Q: The target is SdhE, an FAD assembly factor from Alphaproteobacteria: MTSEKLSNRARRLIYQASYTGMKETDLLLGHFAKVHLPDLNDNELDDFEALLKVGDPIIYAWVMEKEPVPMHYNTRVFQLIKKFKKI

The starting binder is a nanobody: QVQLQESGGGLVQPGGSLRLSCAASGSISRIYSTGWYRQVPGKERELVATILDGGITIFADSARGRFTISRGNAKNTVYLQMNNLKPEDTAVYYCWSKIDAGGYIQTWGQGTQVTVSS

Co-folded model of the target and the binder:
Amino acid sequence: MTSEKLSNRARRLIYQASYTGMKETDLLLGHFAKVHLPDLNDNELDDFEALLKVGDPIIYAWVMEKEPVPMHYNTRVFQLIKKFKKI
Amino acid sequence: QVQLQESGGGLVQPGGSLRLSCAASGSISRIYSTGWYRQVPGKERELVATILDGGITIFADSARGRFTISRGNAKNTVYLQMNNLKPEDTAVYYCWSKIDAGGYIQTWGQGTQVTVSS
Repeated sequence: MTSEKLSNRARRLIYQASYTGMKETDLLLGHFAKVHLPDLNDNELDDFEALLKVGDPIIYAWVMEKEPVPMHYNTRVFQLIKKFKKI
Repeated sequence: QVQLQESGGGLVQPGGSLRLSCAASGSISRIYSTGWYRQVPGKERELVATILDGGITIFADSARGRFTISRGNAKNTVYLQMNNLKPEDTAVYYCWSKIDAGGYIQTWGQGTQVTVSS
């Protein structure tokens, strides 16, 4: 029996990404989360959650390439966010 | 509700130093990160520095080597030490934090003026 339900963790993170309090990042990260989090594994969800903790001004600066992203945060999830922003 | 208050701004001569403080108050939750940005009227805001929960610091290129960011012994206080100040460092400096408030909530201070002038 295969379950295709969205995990409780992914649902929580989708909500949390949509209501961080900075309009630009709420729109970007919230929409990204709705599209991509259902297909992420636990390690990738860890990487997404780590980005939510860093602070919206610095995530914005990294995604908009105003500052270089440190290697620790330059994950597959971060690269997906950058591609999502260009769409 | 958590509030951030900046202090330590003021007028300083070129080459001087200032230490800014960002103090969090209210229903204290976990603070994941604290940082600073600055803004000159009519210009885009500029990221300055960030300190993460684990103590990792991240600096914009404009601040590297002259500024340091640290946590103080006082509860929920972060300092921005600014050395060798130049007229182009003149701006309103805002602190910000990412906090645990039932989610990952971005919060902002009110700003403190730094003026570097002879």

How does it sit?

A: Structures and binding effects here are computed predictions, with no experimental measurements behind them. Numbering is sequential along each chain, not an antibody scheme.

In the binder's CDR1, Ser33 hydrogen-bonds to the backbone of target Lys53 and Val54. In CDR2, Leu52 and Ile58 cover a hydrophobic patch including target Val54, Ile58, Trp62 and Tyr73. In CDR3, Tyr104 lies against target Gln16, Glu49, Leu52 and Lys53, while Gln106 reaches target Thr20 and Asp56. Each trial edits the parent, the best binder so far.

Q: Would the Ile58→Phe, Gly103→His variant bind less well than the parent?

A: Yes, less well, as predicted. Phe58 extends to target Pro70 and Tyr73, but binder Leu52 loses Tyr73, so the ring may simply displace a neighbour. His103, like the glycine, only grazes target Gln16.

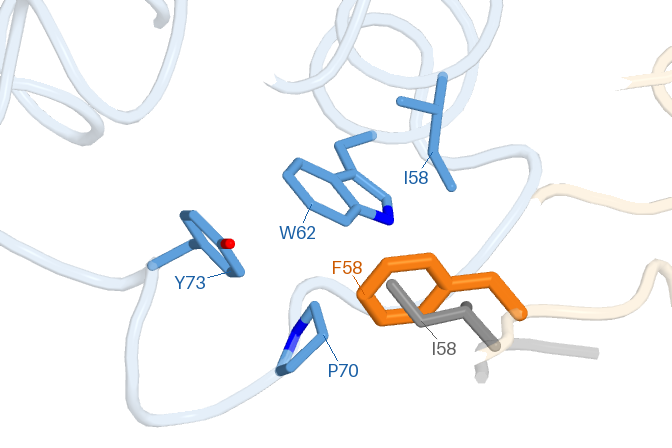
Ile58→Phe beside target Ile58, Trp62, Pro70 and Tyr73, with the old side chain gray, the new one orange and target residues blue. Dashes in these pictures mark polar contacts in a single prediction; the text goes by what most predictions agree on, which may be fewer bonds.

Q: Do Tyr32→Phe and Tyr104→Ser leave affinity intact?

A: No, predicted affinity drops sharply, and no reliable pose emerges. Tyr32 rests on target Lys53, which phenylalanine could also do. The likelier problem is serine, too short to replace Tyr104's broad packing and hydrogen bond to target Glu49.

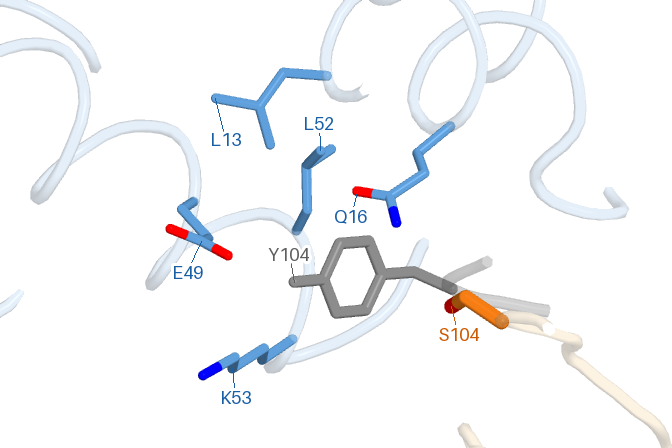
Tyr104→Ser with target Gln16, Glu49, Leu52 and Lys53.

Q: With Gly54→Asp and Tyr104→Phe, would binding suffer?

A: Yes, it is expected to suffer. Phe104 keeps most of the packing but, lacking the hydroxyl, loses target Glu49, a plausible cost. Binder Gln106 also loses its backbone hydrogen bond with target Thr20. Binder position 54 makes no lasting contact either way.

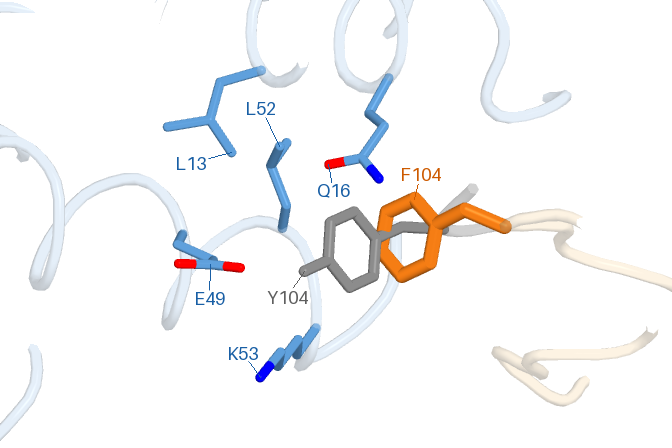
Tyr104→Phe with target Gln16, Glu49, Leu52 and Lys53.

Q: Would Ser33→Val with Tyr104→Thr bind less well?

A: Yes, far less well in the prediction, with the binder's placement uncertain. Valine has no hydroxyl to offer the target backbone, and threonine cannot span the surface Tyr104 covers. Either could be responsible.

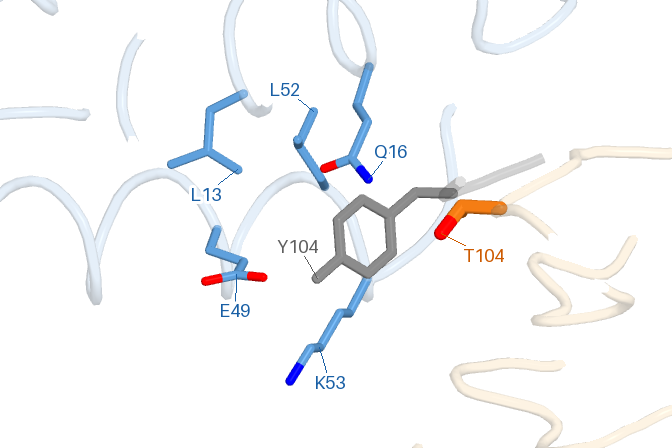
Tyr104→Thr, overlaid on the parent's pose, with target Gln16, Glu49, Leu52 and Lys53.

Q: Does affinity survive Thr50→Ile and Ile58→Arg?

A: No, computed affinity drops, and the pose is unresolved. In the parent, Thr50 brushes target Val54 and Ile58, while binder Ile58 lies on target Ile58 and Trp62. Added bulk and a charge may both sit poorly on this hydrophobic patch.

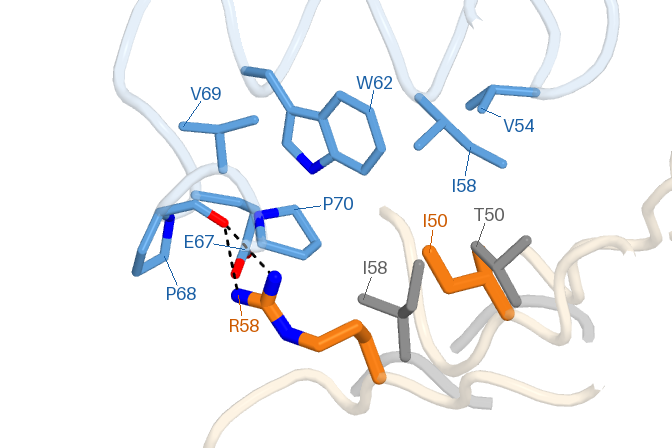
Ile58→Arg and Thr50→Ile near target Val54, Ile58, Trp62 and Pro70.

Q: If Ser33→Asn and Gln106→Leu were made, would binding suffer?

A: Yes, predicted binding suffers badly, leaving no trustworthy pose. Leucine's side chain cannot hydrogen-bond where Gln106 meets target Asp56. Asparagine is polar, but perhaps too long for Ser33's place against the target backbone.

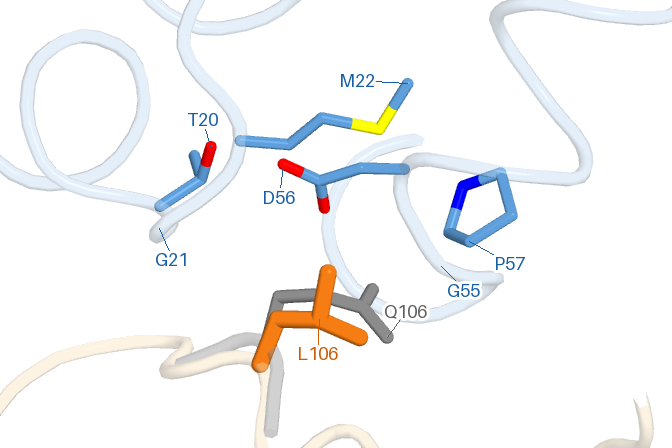
Gln106→Leu with target Thr20, Gly21, Asp56 and Pro57.

Q: Would the Thr50→Ser, Trp96→Thr variant bind less well?

A: Yes, the predicted loss is large, and the binder finds no settled position. Trp96 covers target Gly55 and Pro57, a surface suited to a flat ring. Losing that probably matters more than trimming the lightly engaged Thr50.

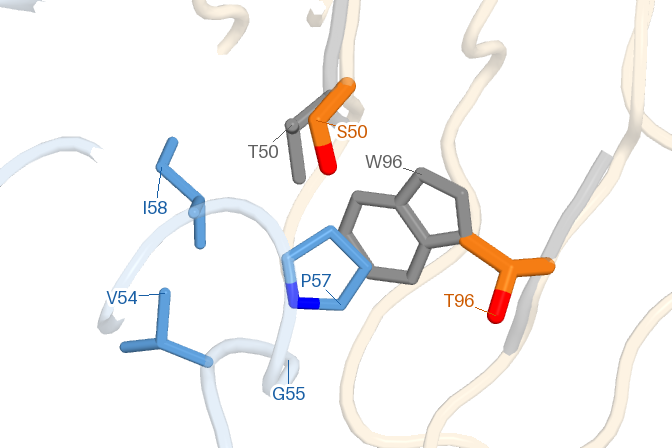
Trp96→Thr and Thr50→Ser, overlaid on the parent's pose, with target Val54, Gly55, Pro57 and Ile58.

Q: Do Tyr32→Phe, Tyr104→Trp and Gln106→Arg leave affinity intact?

A: No, modelled affinity drops. Phe32 and Trp104 keep their predecessors' packing partners, though the hydrogen bond to target Glu49 goes. Arg106 trades glutamine's hydrogen bonds for a salt bridge with target Asp56. Elsewhere, binder Lys98 lets go of target Leu52, and binder Arg30 approaches the like-charged target Lys53. These shifts may outweigh the bridge, but no single edit can be blamed.

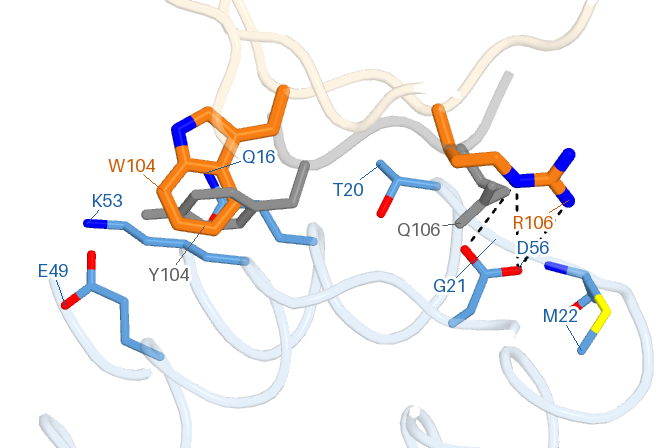
Tyr104→Trp and Gln106→Arg with target Gln16, Gly21, Glu49, Lys53 and Asp56.

Q: With Thr50→Ala and Tyr104→Trp, would binding suffer?

A: No, predicted binding actually improves, and this becomes the parent. Trp104 covers the same target residues as tyrosine, without the Glu49 hydrogen bond. Ala50 settles against target Ile58 as binder Leu47 and Ile58 ease off it, and framework Tyr37 gains packing on target Pro57 and a hydrogen bond to target Ile58's backbone. The smaller alanine may allow closer seating, though the edits are not separated.

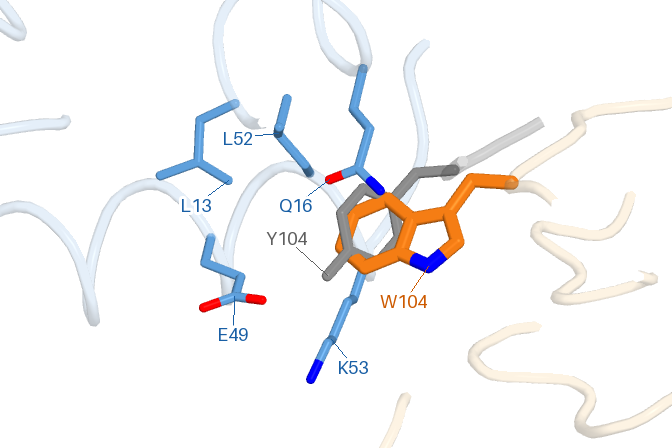
Tyr104→Trp with target Gln16, Glu49, Leu52 and Lys53.

Q: Would Ser33→His with Phe59→Leu bind less well?

A: Yes, much less well by prediction, with no dependable pose. Phe59 hardly reaches target Glu67, so suspicion falls on histidine, which seems too bulky for Ser33's close approach to the target backbone.

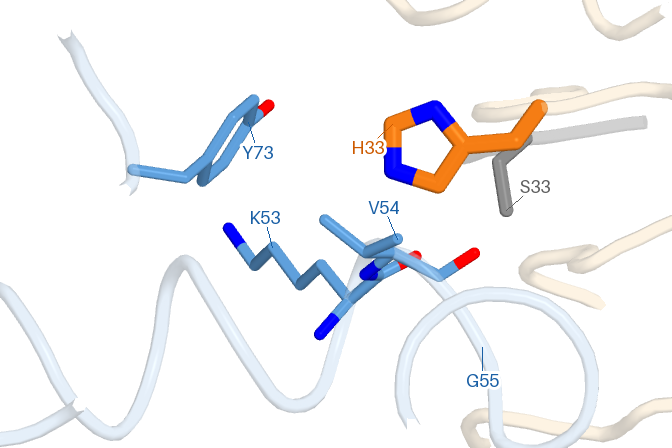
Ser33→His with target Lys53, Val54, Gly55 and Tyr73.

Q: Is affinity preserved with Ala50→Leu and Leu52→Gly?

A: No, computed affinity falls steeply, and the placement becomes unclear. Glycine removes the side chain covering target Val54, Trp62 and Tyr73, while leucine may crowd target Ile58 where alanine fits.

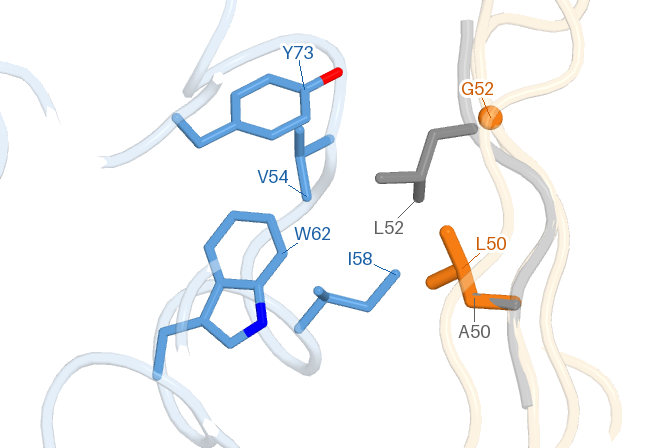
Leu52→Gly and Ala50→Leu, overlaid on the parent's pose, with target Val54, Ile58, Trp62 and Tyr73.

Q: Would binding suffer from Ser33→Ile, Ile56→Val and Trp104→Lys?

A: Yes, severely in the prediction, and no convincing pose forms. Ser33's hydroxyl disappears, valine shortens the side chain touching target His72 and Tyr73, and lysine replaces a broad ring with a positive charge near target Lys53. All could contribute.

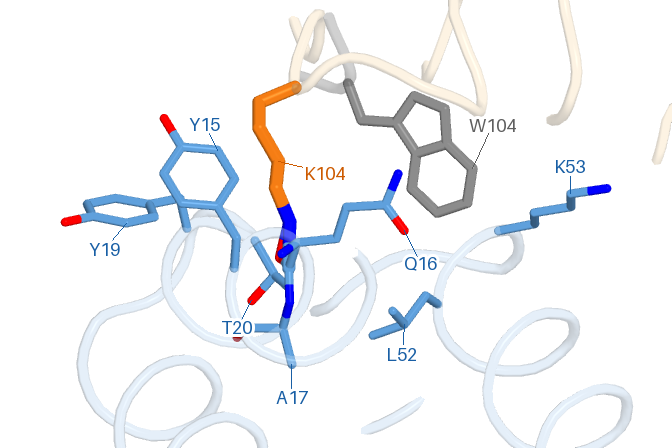
Trp104→Lys with target Gln16, Tyr19, Thr20, Leu52 and Lys53.

Q: Would the Tyr32→Phe, Leu52→Phe variant bind less well?

A: No, it is predicted to bind better, and both edits carry forward. Phe32 still rests on target Lys53. Phe52 keeps leucine's partners and adds target Ile58, perhaps filling the hydrophobic patch more fully. The gain comes despite losing binder Tyr37's hydrogen bond and binder Glu44's salt bridge with target Lys66.

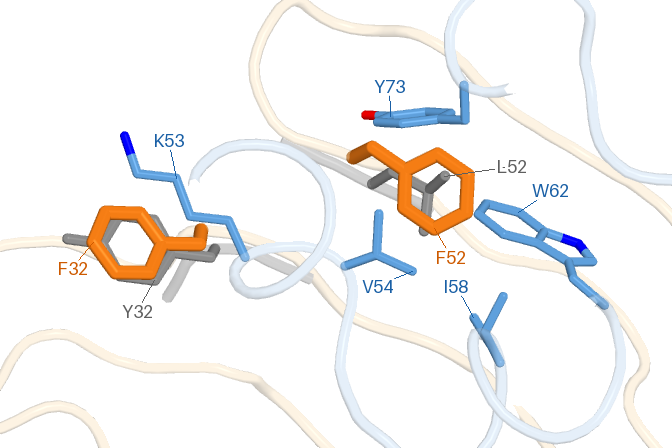
Leu52→Phe and Tyr32→Phe with target Lys53, Val54, Ile58, Trp62 and Tyr73.

Q: Do Ser33→Ile, Ile58→Tyr and Trp104→Asn leave affinity intact?

A: No, predicted affinity plunges, with the pose left in doubt. Binder Ile58 only skims the target in this parent, so losing Ser33's hydrogen bonds and Trp104's packing seems the likelier cause.

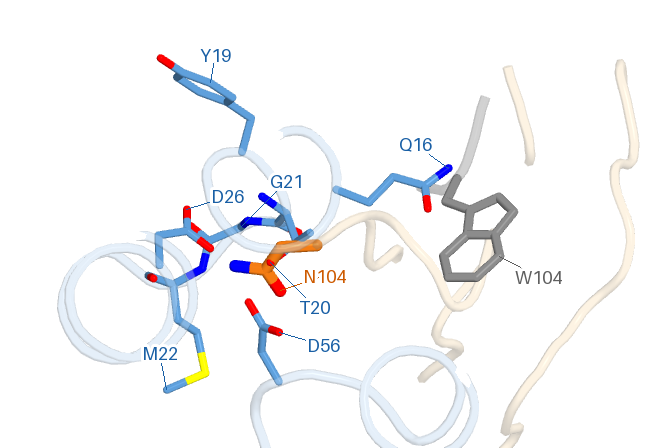
Trp104→Asn, overlaid on the parent's pose, with target Gln16, Tyr19, Thr20 and Gly21.

Q: If Phe52→Leu, Gly54→His and Gln106→Arg were made, would binding suffer?

A: No, predicted binding improves greatly, giving a new parent. Arg106 exchanges hydrogen bonds to target Thr20 and Asp56 for a salt bridge with Asp56 and packing on target Gly21. Binder Leu52 gives up target Ile58, which binder Ala50 picks up, and binder Tyr37 hydrogen-bonds to target Pro57's backbone. His54 has no steady partner. The charge pairing is an appealing explanation, but Arg106 also appears in an earlier losing variant, so context probably matters.

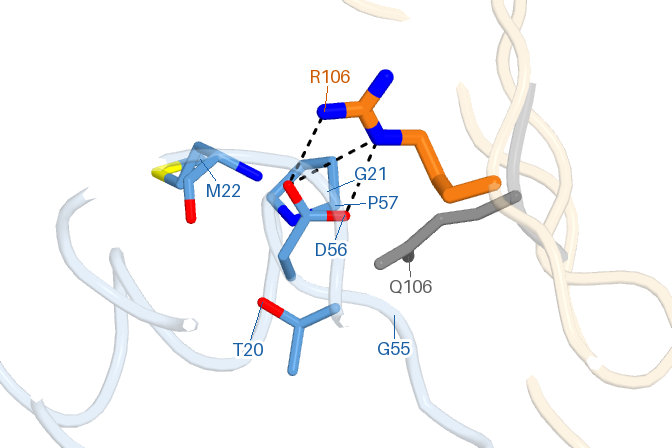
Gln106→Arg with target Thr20, Gly21, Asp56 and Pro57.

Q: Would Ser33→Ala, Trp104→Phe and Arg106→Ser together bind less well?

A: Yes, far less well, as computed. Ala33 still touches target Val54 but loses the backbone hydrogen bonds, and Phe104 falls short of target Glu49. Ser106 gives up the Asp56 salt bridge and makes a backbone hydrogen bond with target Thr20. Binder Lys98 takes over the bridge, apparently without making up for the losses.

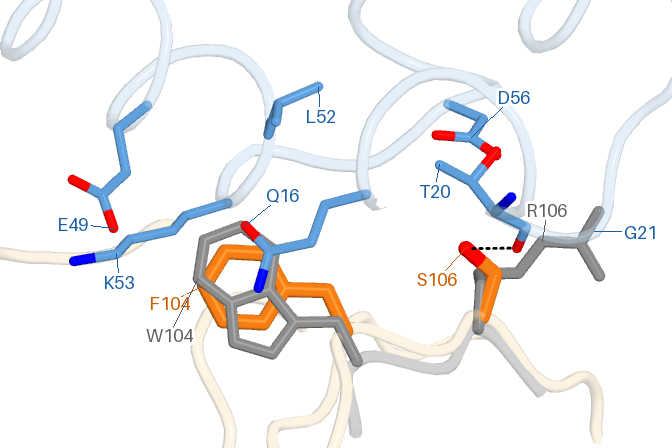
Trp104→Phe and Arg106→Ser with target Gln16, Thr20, Glu49, Lys53 and Asp56.

Q: Which design is best overall?

A: The one carrying Tyr32→Phe, Thr50→Ala, Gly54→His, Tyr104→Trp and Gln106→Arg, with leucine restored at binder position 52. It is predicted to bind far better than the start, through a confidently modelled interface. It contains all three edits of the losing eighth trial, so a poor combination need not condemn its parts.

Its sequence is: QVQLQESGGGLVQPGGSLRLSCAASGSISRIFSTGWYRQVPGKERELVAAILDHGITIFADSARGRFTISRGNAKNTVYLQMNNLKPEDTAVYYCWSKIDAGGWIRTWGQGTQVTVSS

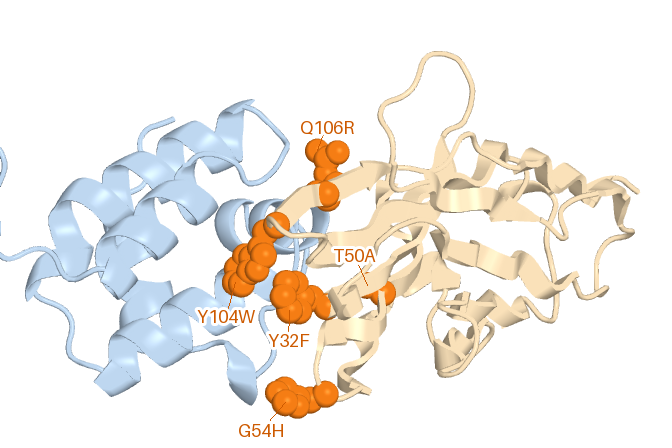
The final complex, target pale blue and binder pale orange, with side chains that differ from the start as orange spheres.

Q: What does this target want from a binder?

A: Edits always come in groups, so individual preferences are inferred. The predictions favor serine at binder position 33, hydrogen-bonding to the backbone of target Lys53 and Val54; every variant replacing it fares far worse. At binder 104 they favor tryptophan or tyrosine, large enough to span target Gln16, Glu49, Leu52 and Lys53. Arginine at binder 106 can pair with target Asp56, given suitable surroundings.

Around target Val54, Ile58, Trp62 and Tyr73, they favor a binder with small Ala50, leucine or phenylalanine at 52, and isoleucines at 56 and 58. Binder Trp96 and Tyr37 cover target Pro57, and an aromatic ring at binder 32 rests on target Lys53.

The changes to avoid appear to be bulk at binder 50, a ring or charge at 58, and small side chains at 52, 96 or 104.